# Nanobody variants against ribosomal protein bS20

The target is small ribosomal subunit protein bS20 from Synechococcus: MANIKSAQKRIAVAERNRLRNRMYNAGVRTLVKKCLGACTAHGAHPDEAGRELVTTSVRAAFSRIDKAVKRGVLHRNAAAHQKSRLSRVVKQALEPAPPAPSAHG

The starting nanobody (VHH), numbered sequentially along its chain: QVQLQESGGGLVQPGGSLRLSCAASGFLDDFLALYWVRQAPGEGREWVSVIIQGFGFTYYADSVKGRFTIARDNVKNTLYLLMDSLKSDDTAVYYCAASKRIFPRPEAYDHWGQGTQVTVSS

Structure prediction before any mutation:
């Protein structure tokens, strides 16, 4: 019976998968947005609290990306690419600000 | 190599609106961040808004949140700043800038425009 009405079942499965994927992708996007916001704030006004917020935020984003891979929502190659992009921005945010010799003028 | 040129500044009454444009001659996609920055008389340069390219997120200084909007038109290779509900405190020269890093202080950005004056007075 279920296989005989397979077109209706395929539509329902596709919709459930679409909603699940959208939920996981939204969660990843939210955590990446928070992490990049912390990077921007820390870059503008570096302090120890900002460094800690950046560090905890990137760990949360990575954990969510890893969960998306574990649950089959995200391919591991796409996850590695996203982590690599985010890591580069985080590294730049946590680097010491260069001296400002060009700022006098 | 990138050249940036701002336009759209002018004199406006408090509560008014302006749209600033920043035309780019050159390839912008290699930069991580595109900024609007302003400098009021007697003050240092202050970042106003940023697009973090590749991710599509935008961020704003607290002083302009909810009033200003940054956008990029890739077809025209132009960066915009839509300014609403302008106040006298917004009077400044506005610059667009591009940087390969999200966080250098404004003096360390890689490329700058020439600036456009915005004056908000009654």
């Amino acid at each position: 019976m279920a296989n005989i009405k397979s077109a209706q079942k395929r539509i329902a499965v596709a919709e459930r998968n679409r909603l699940r994927n959208r939920m996981y992708n939204a969660g990843v996007r939210t955590l990446v947005k928070k992490c990049l916001g912390a990077c921007t704030a820390h870059g503008a006004h570096p302090d120890e609290a900002g460094r800690e917020l950046v560090t905890t935020s990137v760990r949360a984003a990575f954990s969510r990306i890893d969960k998306a891979v574990k649950r089959g929502v995200l391919h591991r190659n796409a996850a590695a690419h996203q982590k690599s992009r985010l890591s580069r921005v985080v590294k730049q945010a946590l680097e010491p600000a260069p001296p400002a010799p060009s700022a006098h003028g | 190599q990138v050249q940036l040129q701002e336009s759209g500044g002018g004199l406006v009454q408090p509560g008014g609106s302006l749209r600033l444009s920043c035309a780019a001659s050159g390839f912008l996609d290699d930069f991580l961040a595109l900024y609007w920055v302003r400098q009021a008389p007697g003050e240092g340069r202050e970042w106003v808004s940023v697009i973090i390219q590749g991710f599509g997120f935008t961020y704003y200084a607290d002083s302009v949140k909810g009033r200003f909007t940054i956008a990029r038109d890739n077809v025209k290779n132009t960066l915009y700043l839509l300014m609403d509900s302008l106040k006298s405190d917004d009077t400044a020269v506005y610059y667009c800038a591009a940087s390969k890093r999200i966080f250098p202080r404004p003096e360390a950005y890689d490329h700058w425009g020439q600036g456009t004056q915005v004056t908000v007075s009654s």

Every structure and binding outcome here is a computed prediction, not a measurement.

## CDR2 and CDR3 against the target's helices

What happens with binder mutations Ile52→Phe, Phe55→Tyr and Tyr59→Gln in CDR2, plus Arg105→Met in CDR3? All three original CDR2 residues rest against target Leu36, while Arg105 hydrogen-bonds to the backbone of target Pro98.

Result: Predicted binding is greatly reduced, and the starting nanobody remains the working design. The model cannot place this variant reliably. Disturbed packing around target Leu36 is plausible, but no single mutation can be blamed.

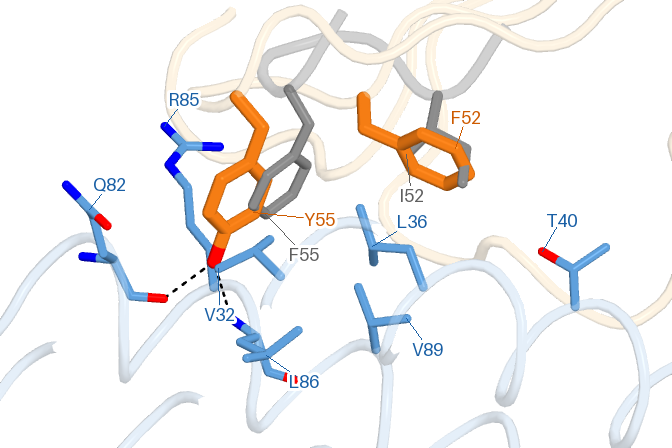
Phe55→Tyr and Ile52→Phe near target Val32, Leu36 and Arg85, with old side chains gray, new ones orange and target residues blue. Throughout, dashed lines are the polar contacts of just the one model drawn; a bond that most other predictions lack is treated as absent in the text.

What does Phe55→Met do alone? The binder's phenylalanine ring lies against target Val32, Leu36 and Arg85, spanning two helical stretches.

Result: The variant is predicted to bind far more weakly, with no dependable bound structure, so Phe55 stays. Methionine is hydrophobic but narrow and flexible, and probably cannot replace the ring's broad face.

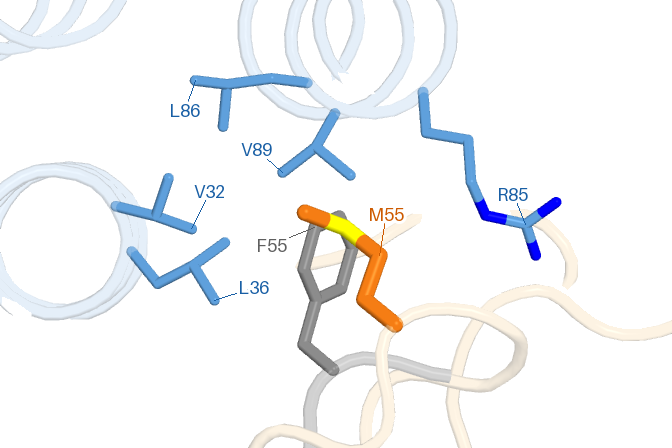
Phe55→Met beside target Val32, Leu36 and Arg85.

How does Phe55→Leu fare? It offers a branched aliphatic side chain where the ring meets target Val32, Leu36 and Arg85.

Result: This is also expected to hurt greatly and is dropped. The model finds no convincing arrangement. Together with the methionine variant, it suggests that this position needs size and shape as well as hydrophobicity.

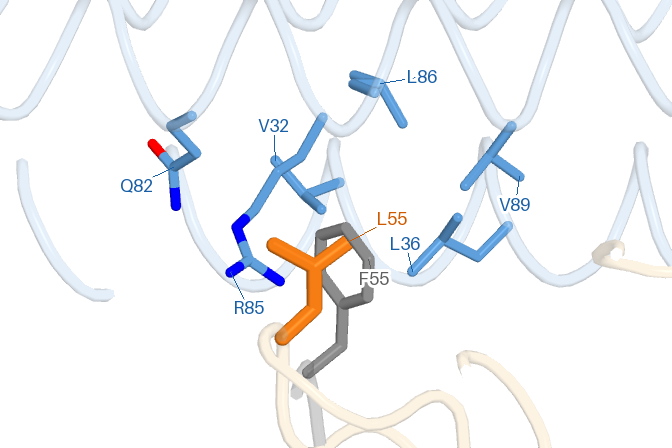
Phe55→Leu among target Val32, Leu36, Arg85 and Val89.

What about Arg101→Lys in CDR3? The arginine leans on target Gln92, and lysine keeps its positive charge with a smaller end group.

Result: Predicted binding is essentially unchanged, and the working design keeps Arg101. Lysine only grazes target Gln92, which suggests that close packing here contributes little.

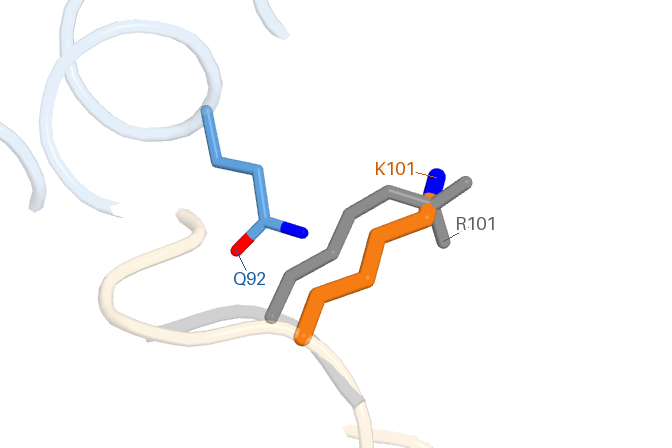
Arg101→Lys next to target Gln92.

What follows from Phe57→Asp, Tyr59→Glu, Phe103→Tyr and Arg105→Leu? Binder Phe57 covers target Arg29, Val32, Lys33 and Leu36, and Tyr59 hydrogen-bonds to the target backbone at Lys33 and Gly37. The two CDR3 residues reach target Gln92, Ala93 and Pro98.

Result: The variant is much less likely to bind, by the model, and is set aside without a reliable structure. Acidic groups might seem suited to target Arg29 and Lys33, but any attraction probably cannot repay the loss of two aromatic surfaces.

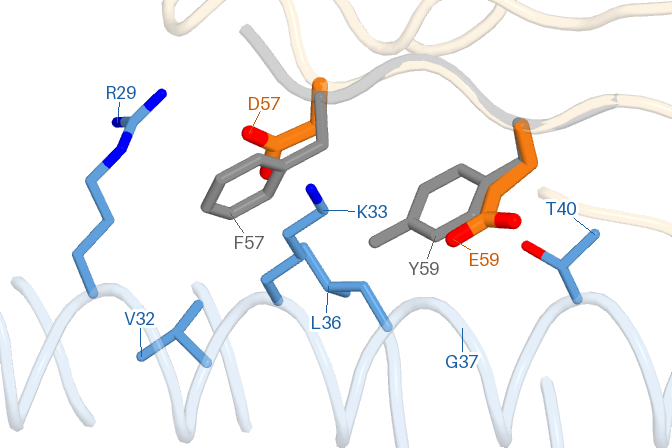
Phe57→Asp and Tyr59→Glu, overlaid on the working design's pose, with target Arg29, Lys33, Leu36 and Gly37.

How do Ile52→Gln, Phe57→Gln, Tyr59→Asp and Arg105→Phe act together? The first three replace side chains that touch target Leu36, and the last replaces the hydrogen-bond donor to target Pro98.

Result: They are predicted to weaken binding sharply and are not kept. The placement is uncertain, but surrounding a leucine with polar groups would likely cost them their water contacts for little return.

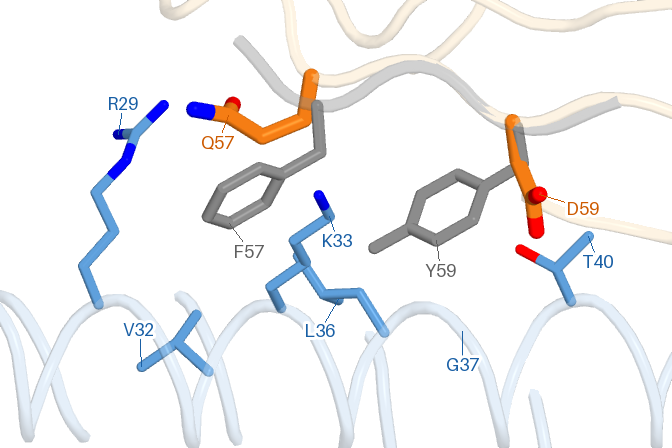
Phe57→Gln and Tyr59→Asp, overlaid on the working design's pose, near target Val32, Lys33 and Leu36.

What if Phe55→Leu comes with Arg101→Gln, Phe103→Tyr and Arg105→Trp? Besides the ring on target Val32, Leu36 and Arg85, this alters CDR3 contacts with target Gln92, Ala93 and Pro98.

Result: Predicted binding falls steeply, and the working design stands. No trustworthy complex emerges. Phe55→Leu causes a large drop by itself, so little can be learned about the CDR3 mutations except that they do not rescue it.

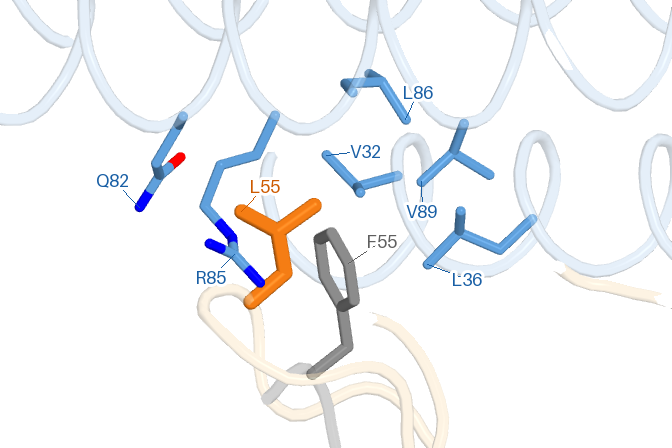
Phe55→Leu facing target Val32, Leu36 and Arg85.

And if Phe55→Leu is joined by Leu32→Asp, Val50→Phe and Ile52→Val? Binder Leu32, in CDR1, touches target Val89. In CDR2, Val50 skims target Thr40, while Ile52 and Phe55 share target Leu36.

Result: This variant is predicted to bind much more weakly and is discarded, its contacts unresolved. Losing the Phe55 ring could be enough, and a carboxylate beside target Val89 may add to the cost.

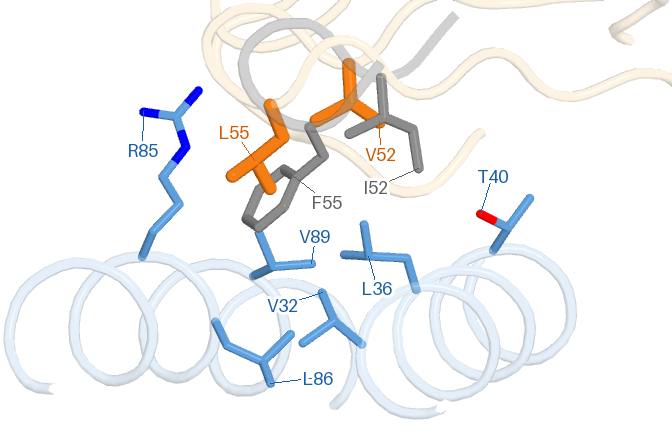
Phe55→Leu and Ile52→Val with target Leu36, Thr40 and Val89.

What does Arg101→Ser change? A short, neutral side chain replaces the long, charged one resting on target Gln92.

Result: Predicted binding is reduced, so Arg101 remains. Serine makes only glancing contact with target Gln92, but so does the tolerated lysine. That contact therefore does not explain the difference, and length or positive charge may matter instead.

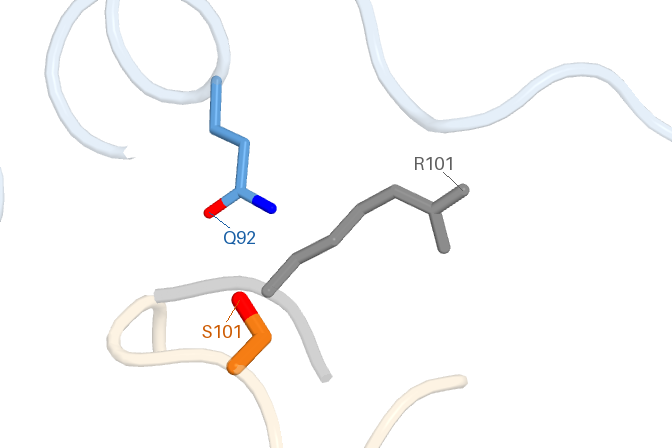
Arg101→Ser beside target Gln92.

What comes of Ile52→Val, Phe55→Ile, Phe103→Ile and Arg105→Lys? The original CDR2 pair contacts target Leu36, binder Phe103 lies on target Gln92 and Ala93, and Arg105 bonds to target Pro98.

Result: The set is expected to hurt badly and is not adopted. There is no credible structure to inspect, though the loss fits the other variants with a nonaromatic residue at binder position 55.

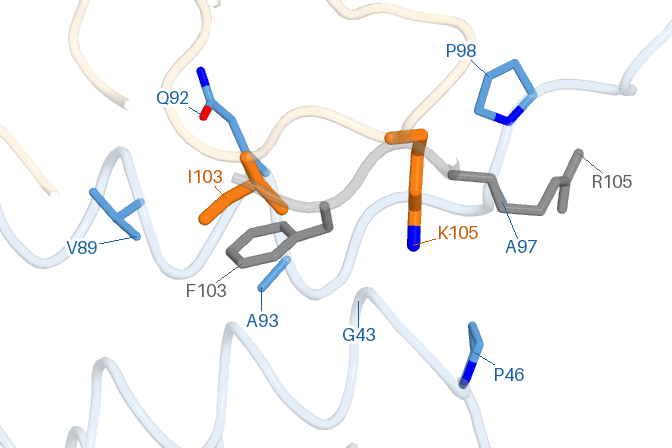
Phe103→Ile and Arg105→Lys, overlaid on the working design's pose, near target Gln92, Ala93 and Pro98.

What is the effect of Phe57→Pro alone? This CDR2 ring stretches along a target helix, over Arg29, Val32, Lys33 and Leu36.

Result: Binding becomes far less likely, by the model, which settles on no clear pose. Phe57 is retained. Proline removes a broad packing surface and restricts the backbone, and either effect could be responsible.

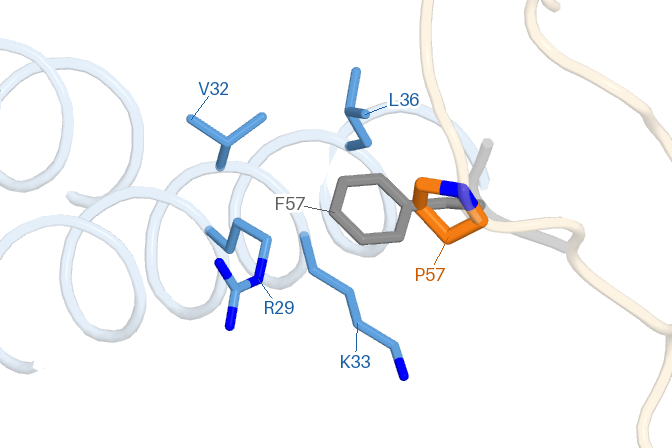
Phe57→Pro opposite target Arg29, Val32, Lys33 and Leu36.

How does the binder respond to Ile52→Val, Ile102→Leu, Phe103→Lys and Arg105→Leu? Ile52 contacts target Leu36, and Ile102 merely brushes target Cys39, Thr40, Val89 and Gln92. Phe103 sits on target Gln92 and Ala93, and Arg105 bonds to the backbone of target Pro98.

Result: The variant is predicted to bind more tightly and becomes the working design. Leu102 packs against target Val89, while Lys103 lies on target Ala93 and hydrogen-bonds to the backbone of target Glu95. Leu105 and framework Trp47 both gain contact with target Ala44, and Val52 only skims target Leu36. A closer CDR3 fit is the likely reason, with lysine supplying both a nonpolar stem and a donor tip, but no mutation is isolated.

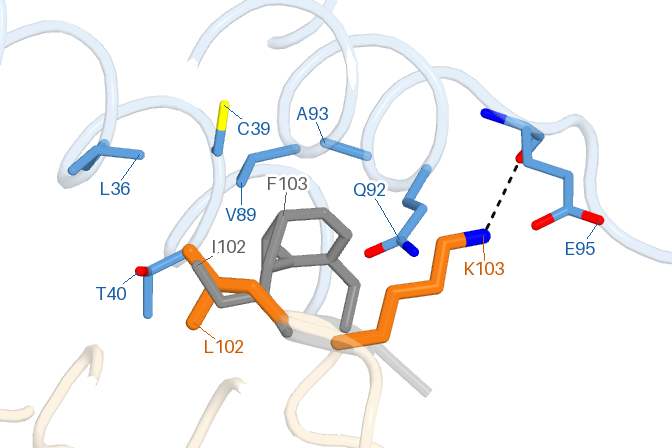
Phe103→Lys and Ile102→Leu with target Val89, Ala93 and Glu95.

## CDR1 and the neighboring loops

What happens when Asp30→Asn and Gly54→Ser accompany the reversions Leu102→Ile and Leu105→Arg? Binder Asp30 has no lasting target contact, and the Gly54 backbone hydrogen-bonds to target Arg85. The leucines touch target Val89 and Ala44, respectively.

Result: Predicted binding is much reduced, and none of these mutations is kept. With no reliable structure, the cause is open: serine may disturb a backbone shape that suits glycine, or the reversions may undo CDR3 packing.

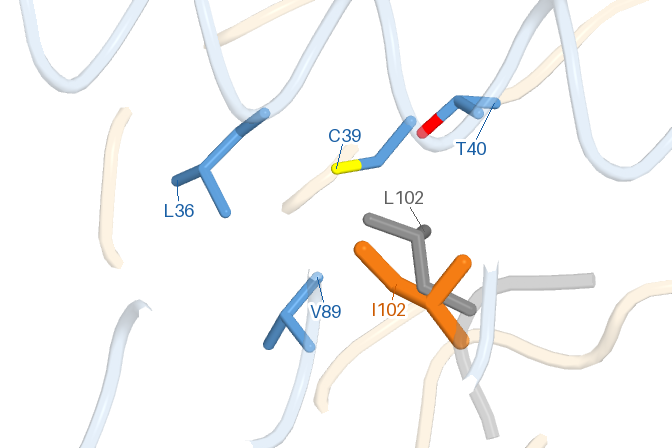
Leu102→Ile amid target Leu36, Cys39, Thr40 and Val89.

What about Leu32→Ile, Val50→Thr, Tyr59→Trp and Lys100→Arg? Binder Leu32 meets target Val89, while Val50 and Lys100 lightly touch target Thr40 and Gln92, respectively. Tyr59 lies against target Lys33, Leu36 and Gly37 and bonds to that helix's backbone.

Result: The variant is predicted to bind far more weakly, cannot be placed with confidence and is dropped. Tryptophan is aromatic but bulkier and lacks tyrosine's hydroxyl, making it a plausible, unproven cause.

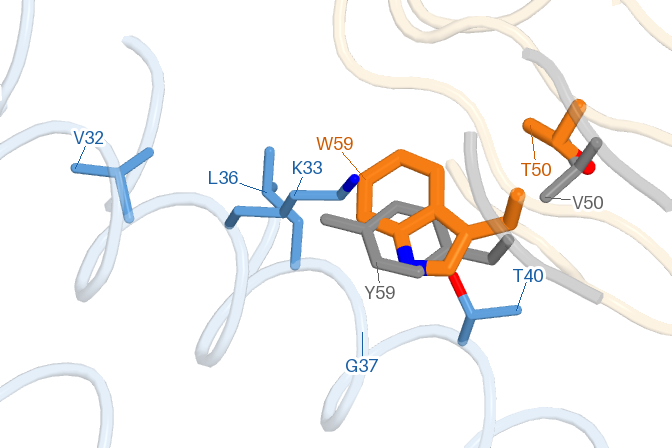
Tyr59→Trp and Val50→Thr near target Lys33, Gly37 and Thr40.

What does Phe31→Tyr do? It adds a hydroxyl to a CDR1 ring that has no persistent contact with the target.

Result: It is expected to hurt, so Phe31 stays. Tyrosine likewise makes no lasting contact. Elsewhere, binder Arg101 regains packing with target Gln92 and framework Trp47 loses target Ala44. An indirect shift is possible, but these contacts offer no clear explanation.

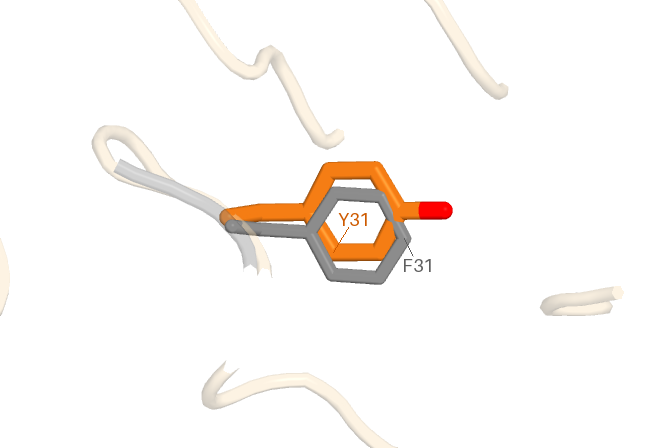
Phe31→Tyr, with no target residue close enough to draw.

## CDR3 and its surroundings

How do Val52→Ile, Tyr59→Ile, Pro104→Trp and Leu105→Phe fare? Val52 grazes target Leu36, and Tyr59 bonds to the target backbone at Lys33 and Gly37. Pro104 nestles against target Gly43 and Ala44, sharing the latter with Leu105.

Result: They are predicted to weaken binding greatly, and the working design is unchanged. The model offers no dependable pose. Isoleucine cannot reproduce tyrosine's hydrogen bonds, and two large rings may crowd CDR3's close approach to the helix.

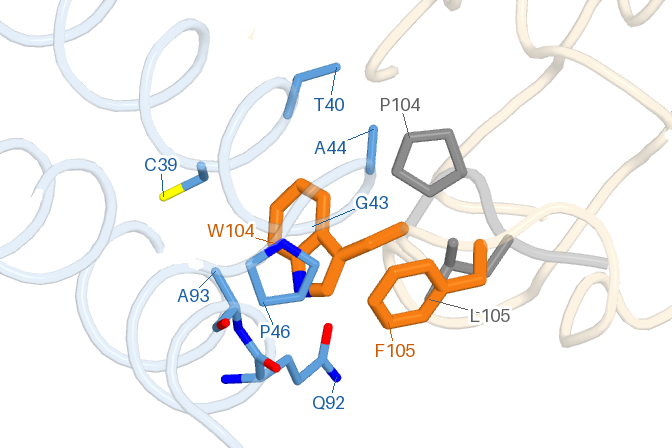
Pro104→Trp and Leu105→Phe, overlaid on the working design's pose, near target Gly43, Ala44 and Pro46.

What follows from Tyr109→Ile alone? This tyrosine lies late in CDR3 and makes no consistent contact with the target.

Result: Predicted binding is improved, and the mutation joins the working design. Ile109 has no steady target partner either. However, binder Leu102 now packs against target Cys39 and Thr40, while Pro104 eases away from target Gly43 and Leu105 from target Ala44. The mutation probably acts indirectly, by changing how CDR3 sits.

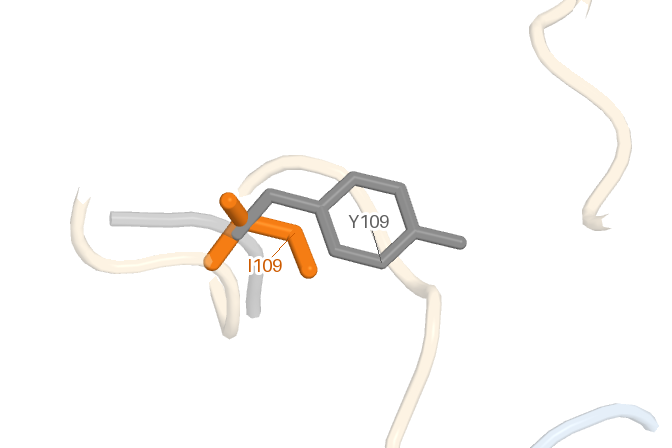
Tyr109→Ile, with no target residue near enough to be shown.

What is the effect of Leu32→Val, Val50→Ile, Gly56→Gln and Leu105→Ile? Binder Leu32 rests on target Val89. The others make only faint contacts: Val50 with target Thr40, Gly56 with target Arg29, and Leu105 with target Gly43 and Ala44.

Result: The variant is less likely to bind, by the model, and is not carried forward. Ile50 gains packing with target Thr40, Ile105 with target Ala44, and Lys103 and Pro104 with target Gly43. Gln56 still only brushes target Arg29. Meanwhile, binder Val32 and Phe55 loosen from target Val89, and Leu102 loses its packing with target Cys39 and Thr40. The lost contacts seem to matter more than the new ones.

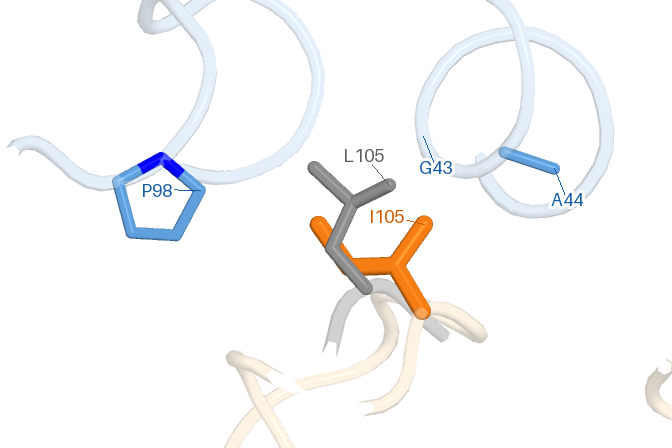
Leu105→Ile with target Gly43, Ala44 and Pro98.

## The whole interface

The best design overall carries Ile52→Val, Ile102→Leu, Phe103→Lys, Arg105→Leu and Tyr109→Ile. It is predicted to bind far more tightly than the start, and its interface is modelled with confidence.

Its sequence is: QVQLQESGGGLVQPGGSLRLSCAASGFLDDFLALYWVRQAPGEGREWVSVIVQGFGFTYYADSVKGRFTIARDNVKNTLYLLMDSLKSDDTAVYYCAASKRLKPLPEAIDHWGQGTQVTVSS

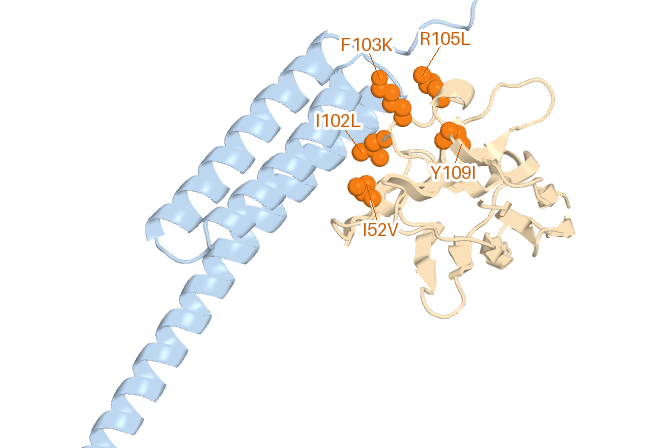
The final complex, with the target pale blue, the binder pale orange and side chains that differ from the start as orange spheres.

What does this target want from a binder? The predictions favor an aromatic CDR2 surface around target Leu36. Binder Phe55 bridges target Val32 and Leu36 to Arg85 and Val89, and binder Phe57 covers the helix from target Arg29 to Leu36. Single mutations support both rings. Binder Tyr59 adds packing and hydrogen bonds to the target backbone, though it is only ever replaced alongside other residues. Around them, binder Val52 meets target Leu36, Leu32 meets target Val89, Trp47 covers target Thr40 and Ala44, and the Gly54 backbone bonds to target Arg85.

In CDR3, the favored combination puts Leu102 against target Cys39 and Thr40, compact Pro104 against target Ala44, and Lys103 across target Ala93, bonding to the target backbone at Gln92 and Glu95. The model also prefers arginine or lysine to serine at binder position 101 and, away from direct contact, isoleucine to tyrosine at 109 and phenylalanine to tyrosine at 31.

The predictions argue against replacing the CDR2 rings with aliphatic or polar side chains, even acidic ones near the target's positive charges. More tentatively, they disfavor bulky rings at binder positions 104 and 105, and extra contacts at the edge that come at the cost of packing on target Cys39, Thr40 and Val89.